# Substitutions in a minibinder against a BrnT family toxin

The binder covers a surface of a bacterial BrnT family toxin formed by the N-terminal strand, an adjacent helix and nearby loops. This 85-residue minibinder presents a four-stranded sheet, whose fourth strand pairs with the target's strand.

Target sequence: MRFEWDPEKAKKNLKKHGVSFEEAVTVFYDPLSATFDDPDHSVGEYRYITIGLSSRDRLLVVAHAERGESLRIINARTATAHERKKHEG

Starting binder: MSPKERIRALIERAKREDREFPEEIKDAALAALDRPDVIVELVRMKNGTTVATIAGEGYSFAFIFDEDDNLINVGRSRPEGEERQ

Folding the sequences together gives this model.
Amino acid sequence: MRFEWDPEKAKKNLKKHGVSFEEAVTVFYDPLSATFDDPDHSVGEYRYITIGLSSRDRLLVVAHAERGESLRIINARTATAHERKKHEG
Amino acid sequence: MSPKERIRALIERAKREDREFPEEIKDAALAALDRPDVIVELVRMKNGTTVATIAGEGYSFAFIFDEDDNLINVGRSRPEGEERQ
């Protein structure tokens, strides 16, 4: 499996949320991360949400999709207080 | 040894030892290390995973290594609609 992302989406995501996609991929190496199906956005492809700590010790919510042999990063942001509580609980 | 030199050594080792990931991604990342706008970062996560980041205007790569410096995954920017390869 490989990670891929659109450079223009990565640029917009960094401006909007302060999270680079290079940081976002580190979430997948958090042993306590959790991944959920995202059926509301799974149109024409399977989409998922992964929550976990990044290499910068921030809890991130990463939206991603599978594209053949690769995992495509769609967006990434810091978790809300509600999401953090739910992840910890 | 600078983070750039360490990352170059890790990727050059991966070119010799890894057979799972495309050589093109490794070669592209090595070339990017010589670009004047490149910014690199090397981070060791608590679980022993090492993440090497290579980024600049219009390009970025992530190389993920286990605690023994074996390449376990790669990531890169790729514009929507471009064919892989």

All structures and outcomes here are computed predictions, and binding has not been measured. Each mutant is compared with the parent, the best design so far, which stays the same unless stated. Residues belong to the binder unless labelled as the target's.

## 1. R84->Y

Loop residue R84 forms a salt bridge with target E4 but lies near the like-charged target R2. With tyrosine, the design ranks about the same. Y84 makes no lasting contact, so losing both an attraction and a repulsion may balance out.

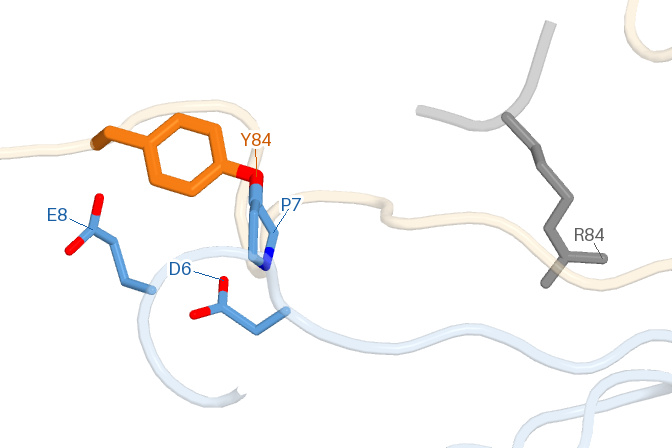
R84->Y near target D6, P7 and E8, with the old binder laid onto the new pose (old side chain gray, new orange, target blue). In every panel, a dashed line is a polar contact in that particular model; the discussion ignores those that don't recur across predictions.

## 2. V74->L

V74, in strand 4, rests against target R2 and pairs its backbone with target F3. Predicted affinity is essentially unchanged. Leucine keeps both contacts, and its extra carbon apparently adds little.

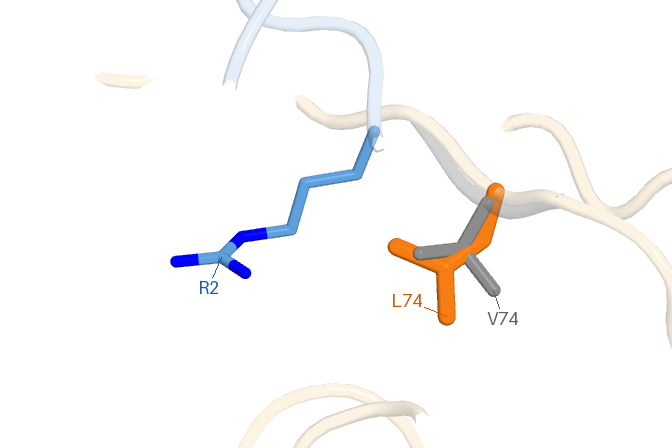
V74->L beside target R2.

## 3. V51->T

V51, in strand 2, lies against target T26. The substitution is computed to be neutral. The similarly shaped threonine retains this contact, while M45 and T49 lose theirs with target Y29 at no evident cost.

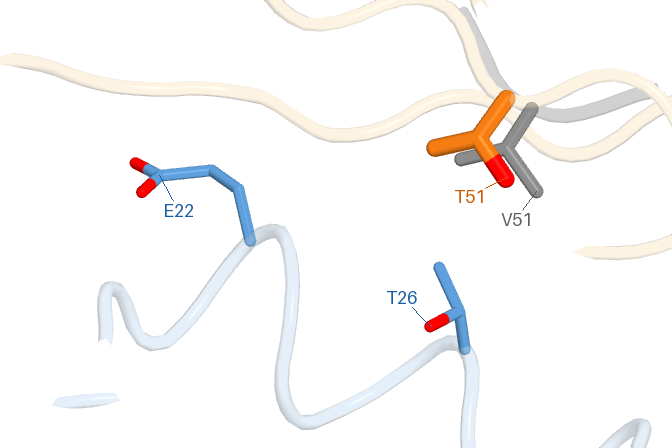
V51->T with target E22 and T26.

## 4. T53->S

T53, also in strand 2, meets E22 of the target helix. The mutant is predicted to bind better and becomes the parent. Serine keeps the same partner, so the contacts do not explain the gain; removing a methyl group may ease a close fit.

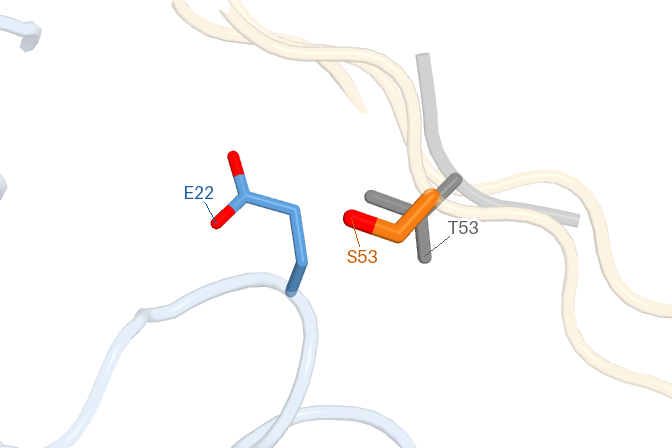
T53->S beside target E22.

## 5. V74->I

Isoleucine replaces the valine that touches target R2 and pairs with target F3. The mutant ranks level with its parent. The backbone hydrogen bond persists without the packing against target R2, suggesting that this packing is dispensable.

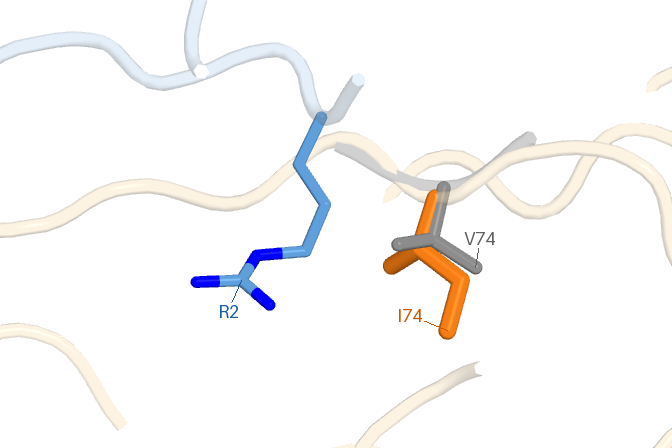
V74->I beside target R2.

## 6. R78->M/E80->I

In the loop after strand 4, R78 forms a salt bridge with target E4, E80 contacts target D6, and both reach target R72. Predicted affinity falls. M78 retains only a backbone bond to target W5, and I80 only packing against target D6. Nonpolar residues probably suit this charged patch poorly, though the two effects cannot be separated.

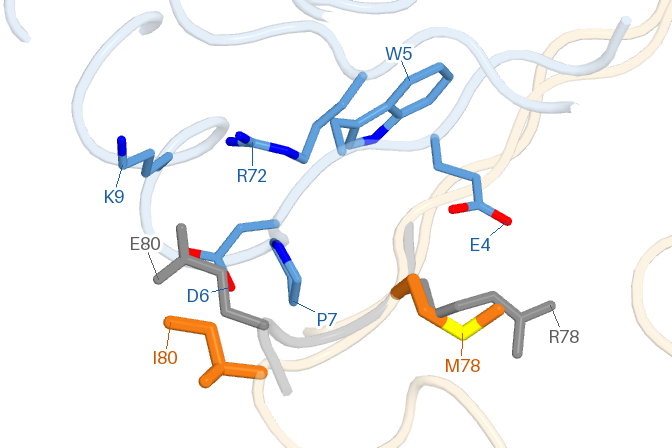
R78->M/E80->I with target E4, W5, D6 and R72.

## 7. E41->R/R76->L

E41, in strand 1, forms a salt bridge with target R56, while R76, in strand 4, pairs with the backbone of target F3 and W5. The mutant ranks worse. L76 preserves the pairing, but R41 puts positive charge beside target R56, a plausible cause. I25 also replaces F21 and P22 against target R2.

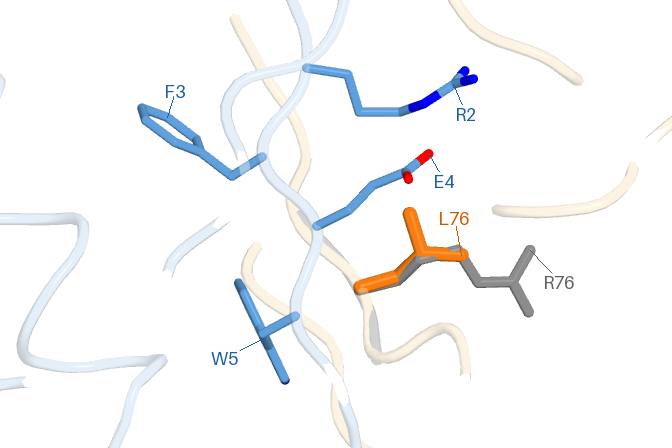
R76->L along target R2, F3, E4 and W5.

## 8. S60->P/E80->S

S60, in strand 3, hydrogen-bonds to target W5 and E22, and E80 lies against target D6 and R72. By the model, the mutant is far less likely to bind, and it cannot be placed reliably. Proline removes the hydroxyl and could distort the strand, although E80->S may contribute.

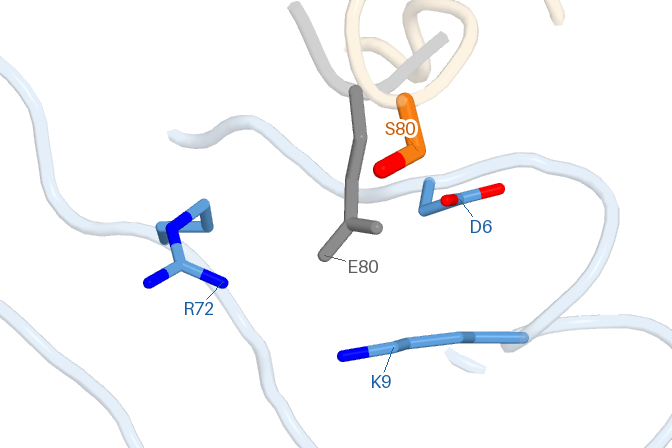
E80->S near target D6, K9 and R72.

## 9. A62->W/E80->H

A62, in strand 3, sits against target E22, while E80 contacts target D6 and R72. The pair is computed to be strongly unfavorable. No dependable complex emerges, perhaps because tryptophan cannot fit where alanine does, but its effect is not isolated.

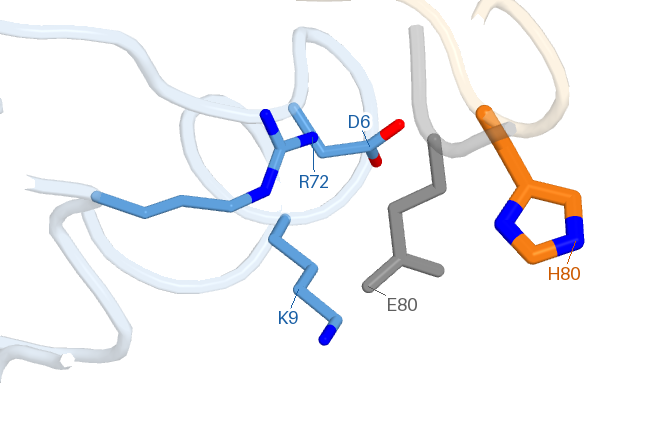
E80->H, laid onto the earlier design's pose, near target D6, K9 and R72.

## 10. M45->R

M45, in strand 1, nestles among target T26, Y29 and S55. Predicted affinity falls sharply. Arginine still touches target S55 and hydrogen-bonds to the backbone of target T26, L53 and S54, but both it and T49 lose contact with target Y29. The new bonds apparently cannot repay the cost of putting a charge in place of nonpolar packing.

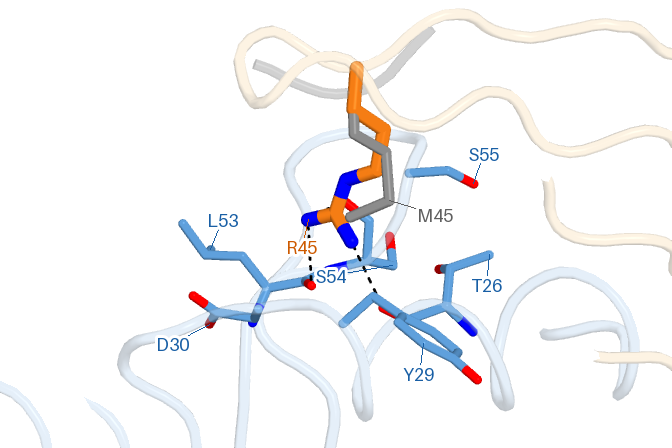
M45->R among target T26, Y29, L53, S54 and S55.

## 11. M45->H/G58->F/R76->W/E80->T

M45 contacts target T26, Y29 and S55, and loop residue G58 grazes target P7. R76 pairs with the target strand, and E80 meets target D6 and R72. The mutant ranks far worse.

H45 shifts to target S54 and S55, F58 and T80 make only glancing contacts, and W76 adds packing against target R2 and E4. K46 gains a salt bridge with target D57, while S60 and V74 lose packing. Replacing methionine may again be costly, but no single cause is isolated.

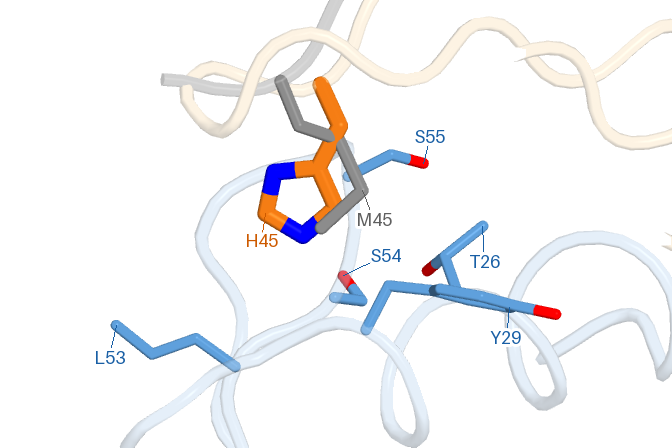
M45->H among target T26, Y29, S54 and S55.

## 12. M45->Q

Glutamine, of similar length, replaces the methionine lying against target T26, Y29 and S55. The mutant is predicted to bind worse. Only the contact with target S55 survives, suggesting that even an uncharged polar group suits this site less well than a nonpolar one.

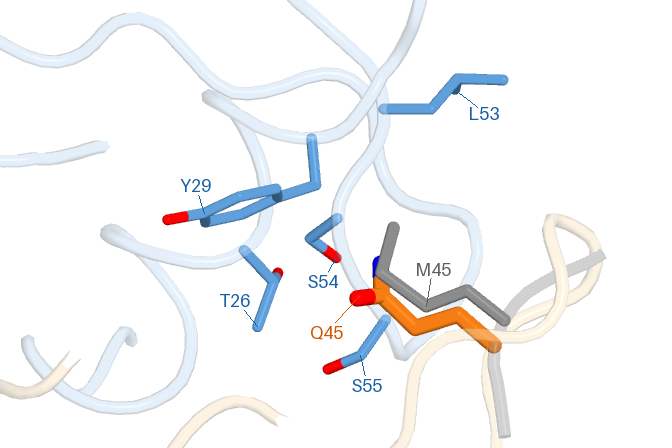
M45->Q among target T26, Y29 and S55.

## 13. S53->Y

S53 faces target E22 from strand 2. Tyrosine here is computed to be highly unfavorable. It keeps that contact, reaches target E23 and hydrogen-bonds to target S55, so lost contacts are not the explanation. With serine ahead of threonine and tyrosine far behind, space is probably limited.

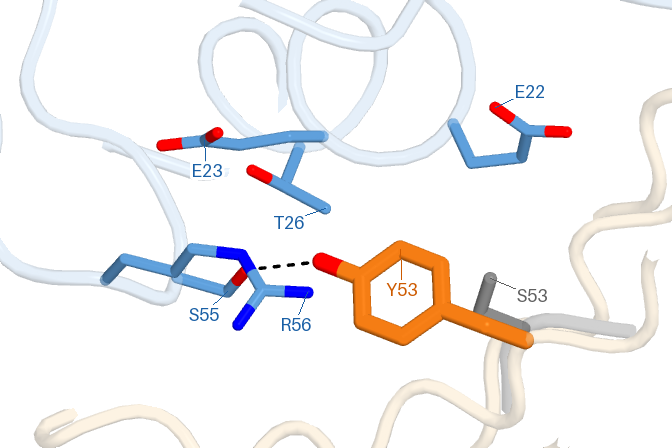
S53->Y with target E22, E23 and S55.

## 14. D69->L/E83->L

D69 and E83 are loop residues without persistent target contacts. The mutant ranks better, and both substitutions are carried forward. Neither leucine engages the target, so contacts leave the gain unexplained. Removing two negative charges might act indirectly.

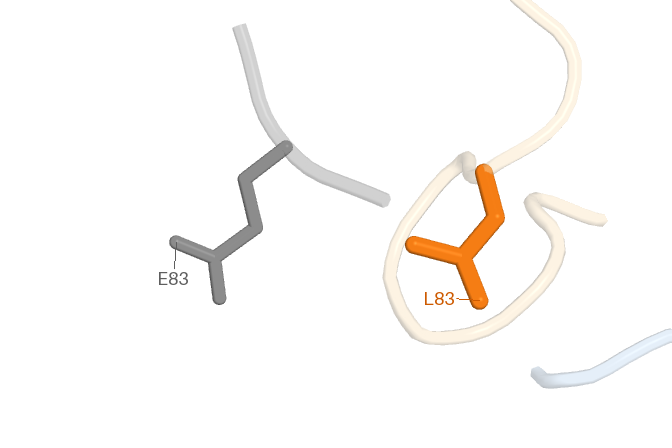
E83->L, with the old binder laid onto the new pose and no target residue close enough to draw.

## 15. P3->E/T49->I/V51->A/G58->D

P3, in helix 1, has no lasting target contact. T49 and V51, in strand 2, rest on target Y29 and T26 respectively, and G58 brushes target P7. Predicted affinity rises, making this mutant the parent.

E3 remains free of the target, the other three touch their partners only lightly, and M45 loses contact with target Y29. This sparser packing does not account for the gain, and no one substitution can be credited.

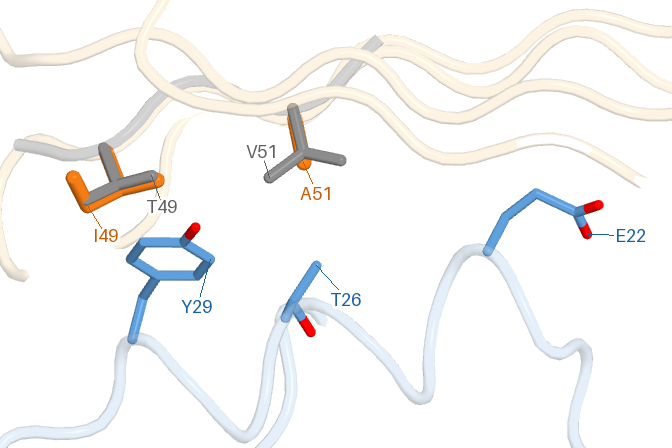
T49->I/V51->A with target E22, T26 and Y29.

## 16. E57->R/F61->S/V74->A/E80->N

In this parent, loop residues E57 and E80 form salt bridges with target K11 and R72 respectively. F61, in strand 3, grazes target E22, and V74 meets target R2 and F3. The model finds the mutant less likely to bind.

Both bridges disappear, leaving R57 with a backbone bond to target K11 and N80 against target D6. A74 keeps only its backbone pairing, S61 stays marginal, and P79 loses contact with target P7. Lost charge pairing is a likely contributor, and removing F61 could also loosen the fold.

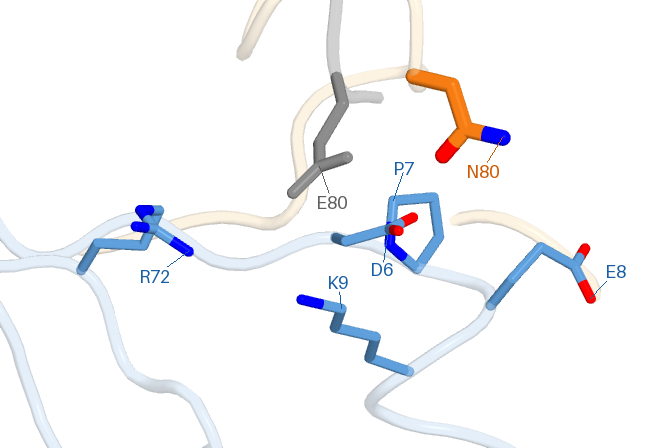
E80->N near target D6, K9 and R72.

## 17. E57->I/D58->N/A62->H/E80->L

E57 and E80 pair with the charges of target K11 and R72, D58 skims target P7, and A62 abuts target E22. The mutant is predicted to bind far worse, and its placement is uncertain. Crowding at position 62 and the removal of acidic groups could both contribute.

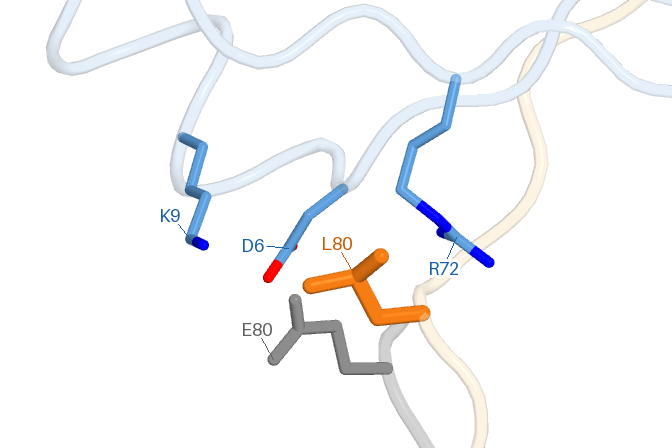
E80->L near target D6, K9 and R72.

## 18. A62->R/N73->Y/V74->D/S77->K

A62 faces target E22. Along strand 4, N73 hydrogen-bonds to target M1 and Y29, V74 pairs with target F3, and S77 lies against target W5 and P7. Predicted affinity drops steeply, with no trustworthy binding arrangement. Three enlarged side chains may obstruct the sheet's approach, though their individual roles are unknown.

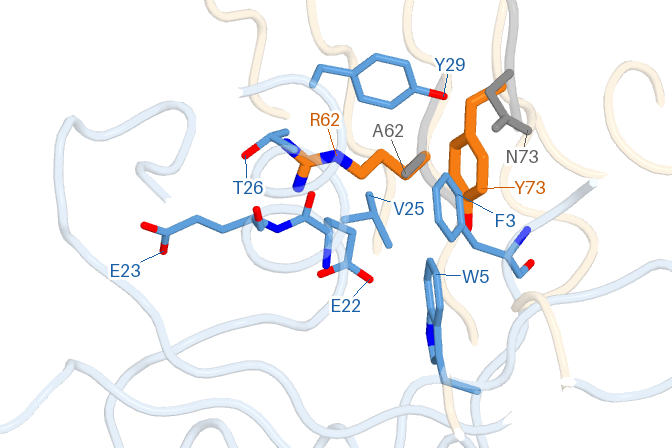
A62->R/N73->Y, laid onto the earlier design's pose, with target F3, W5, E22 and Y29.

## 19. A55->N/S60->W/V74->D/R76->F

A55, in strand 2, lightly touches target E22, S60 hydrogen-bonds to target W5 and E22, and V74 and R76 pair with the target strand. The mutant ranks far worse, and its contacts cannot be assigned reliably. Exchanging the small hydroxyl side chain of S60 for a bulky ring is one plausible cause among the four.

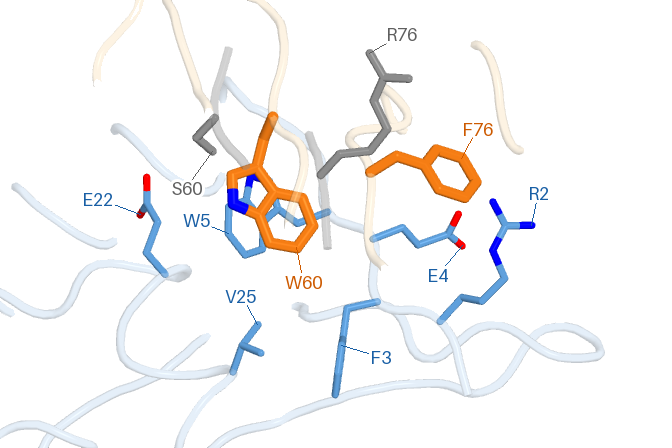
S60->W/R76->F with target F3, W5 and E22.

## The best design and what the target favors

Mutant 15 is the best overall, carrying P3->E/T49->I/V51->A/T53->S/G58->D/D69->L/E83->L. It ranks far better than the starting binder, and its interface is predicted with confidence.

Final binder: MSEKERIRALIERAKREDREFPEEIKDAALAALDRPDVIVELVRMKNGITAASIAGEDYSFAFIFDEDLNLINVGRSRPEGELRQ

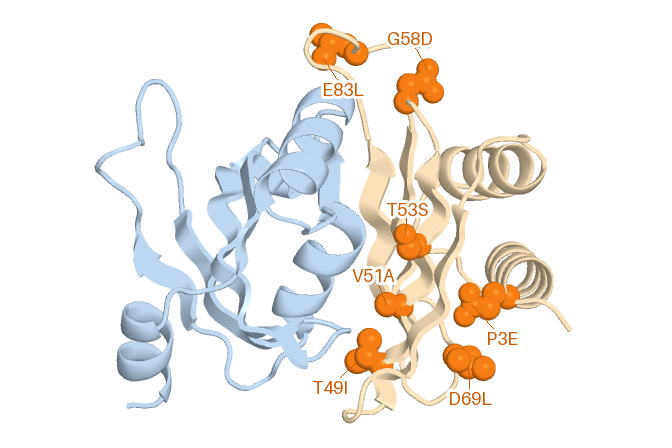
The final complex, with the target pale blue, the binder pale orange and side chains that differ from the start as orange spheres.

The predictions favor a binder that pairs with the target's N-terminal strand, through backbone bonds from V74, R76 and R78 to target F3 and W5. Valine, leucine and isoleucine serve about equally at position 74. Nearby, I64, I72 and N73 engage target Y29, although none is tested alone.

Facing target E22, the predictions favor small side chains. The clearest case is serine at 53, while serine at 60 and alanine at 62 are supported only by combined substitutions. Against target T26 and S55, position 45 does best with flexible, nonpolar methionine. Around the rim, combined substitutions point toward complementary charges: E41, E57 and E80 opposite target R56, K11 and R72, and R78 opposite target E4.

The modelled outcomes argue against bulk facing target E22, proline in strand 3, polar or charged residues at 45, and removal or reversal of those rim charges. Extra hydrogen bonds do not appear to rescue a side chain of unsuitable size or polarity.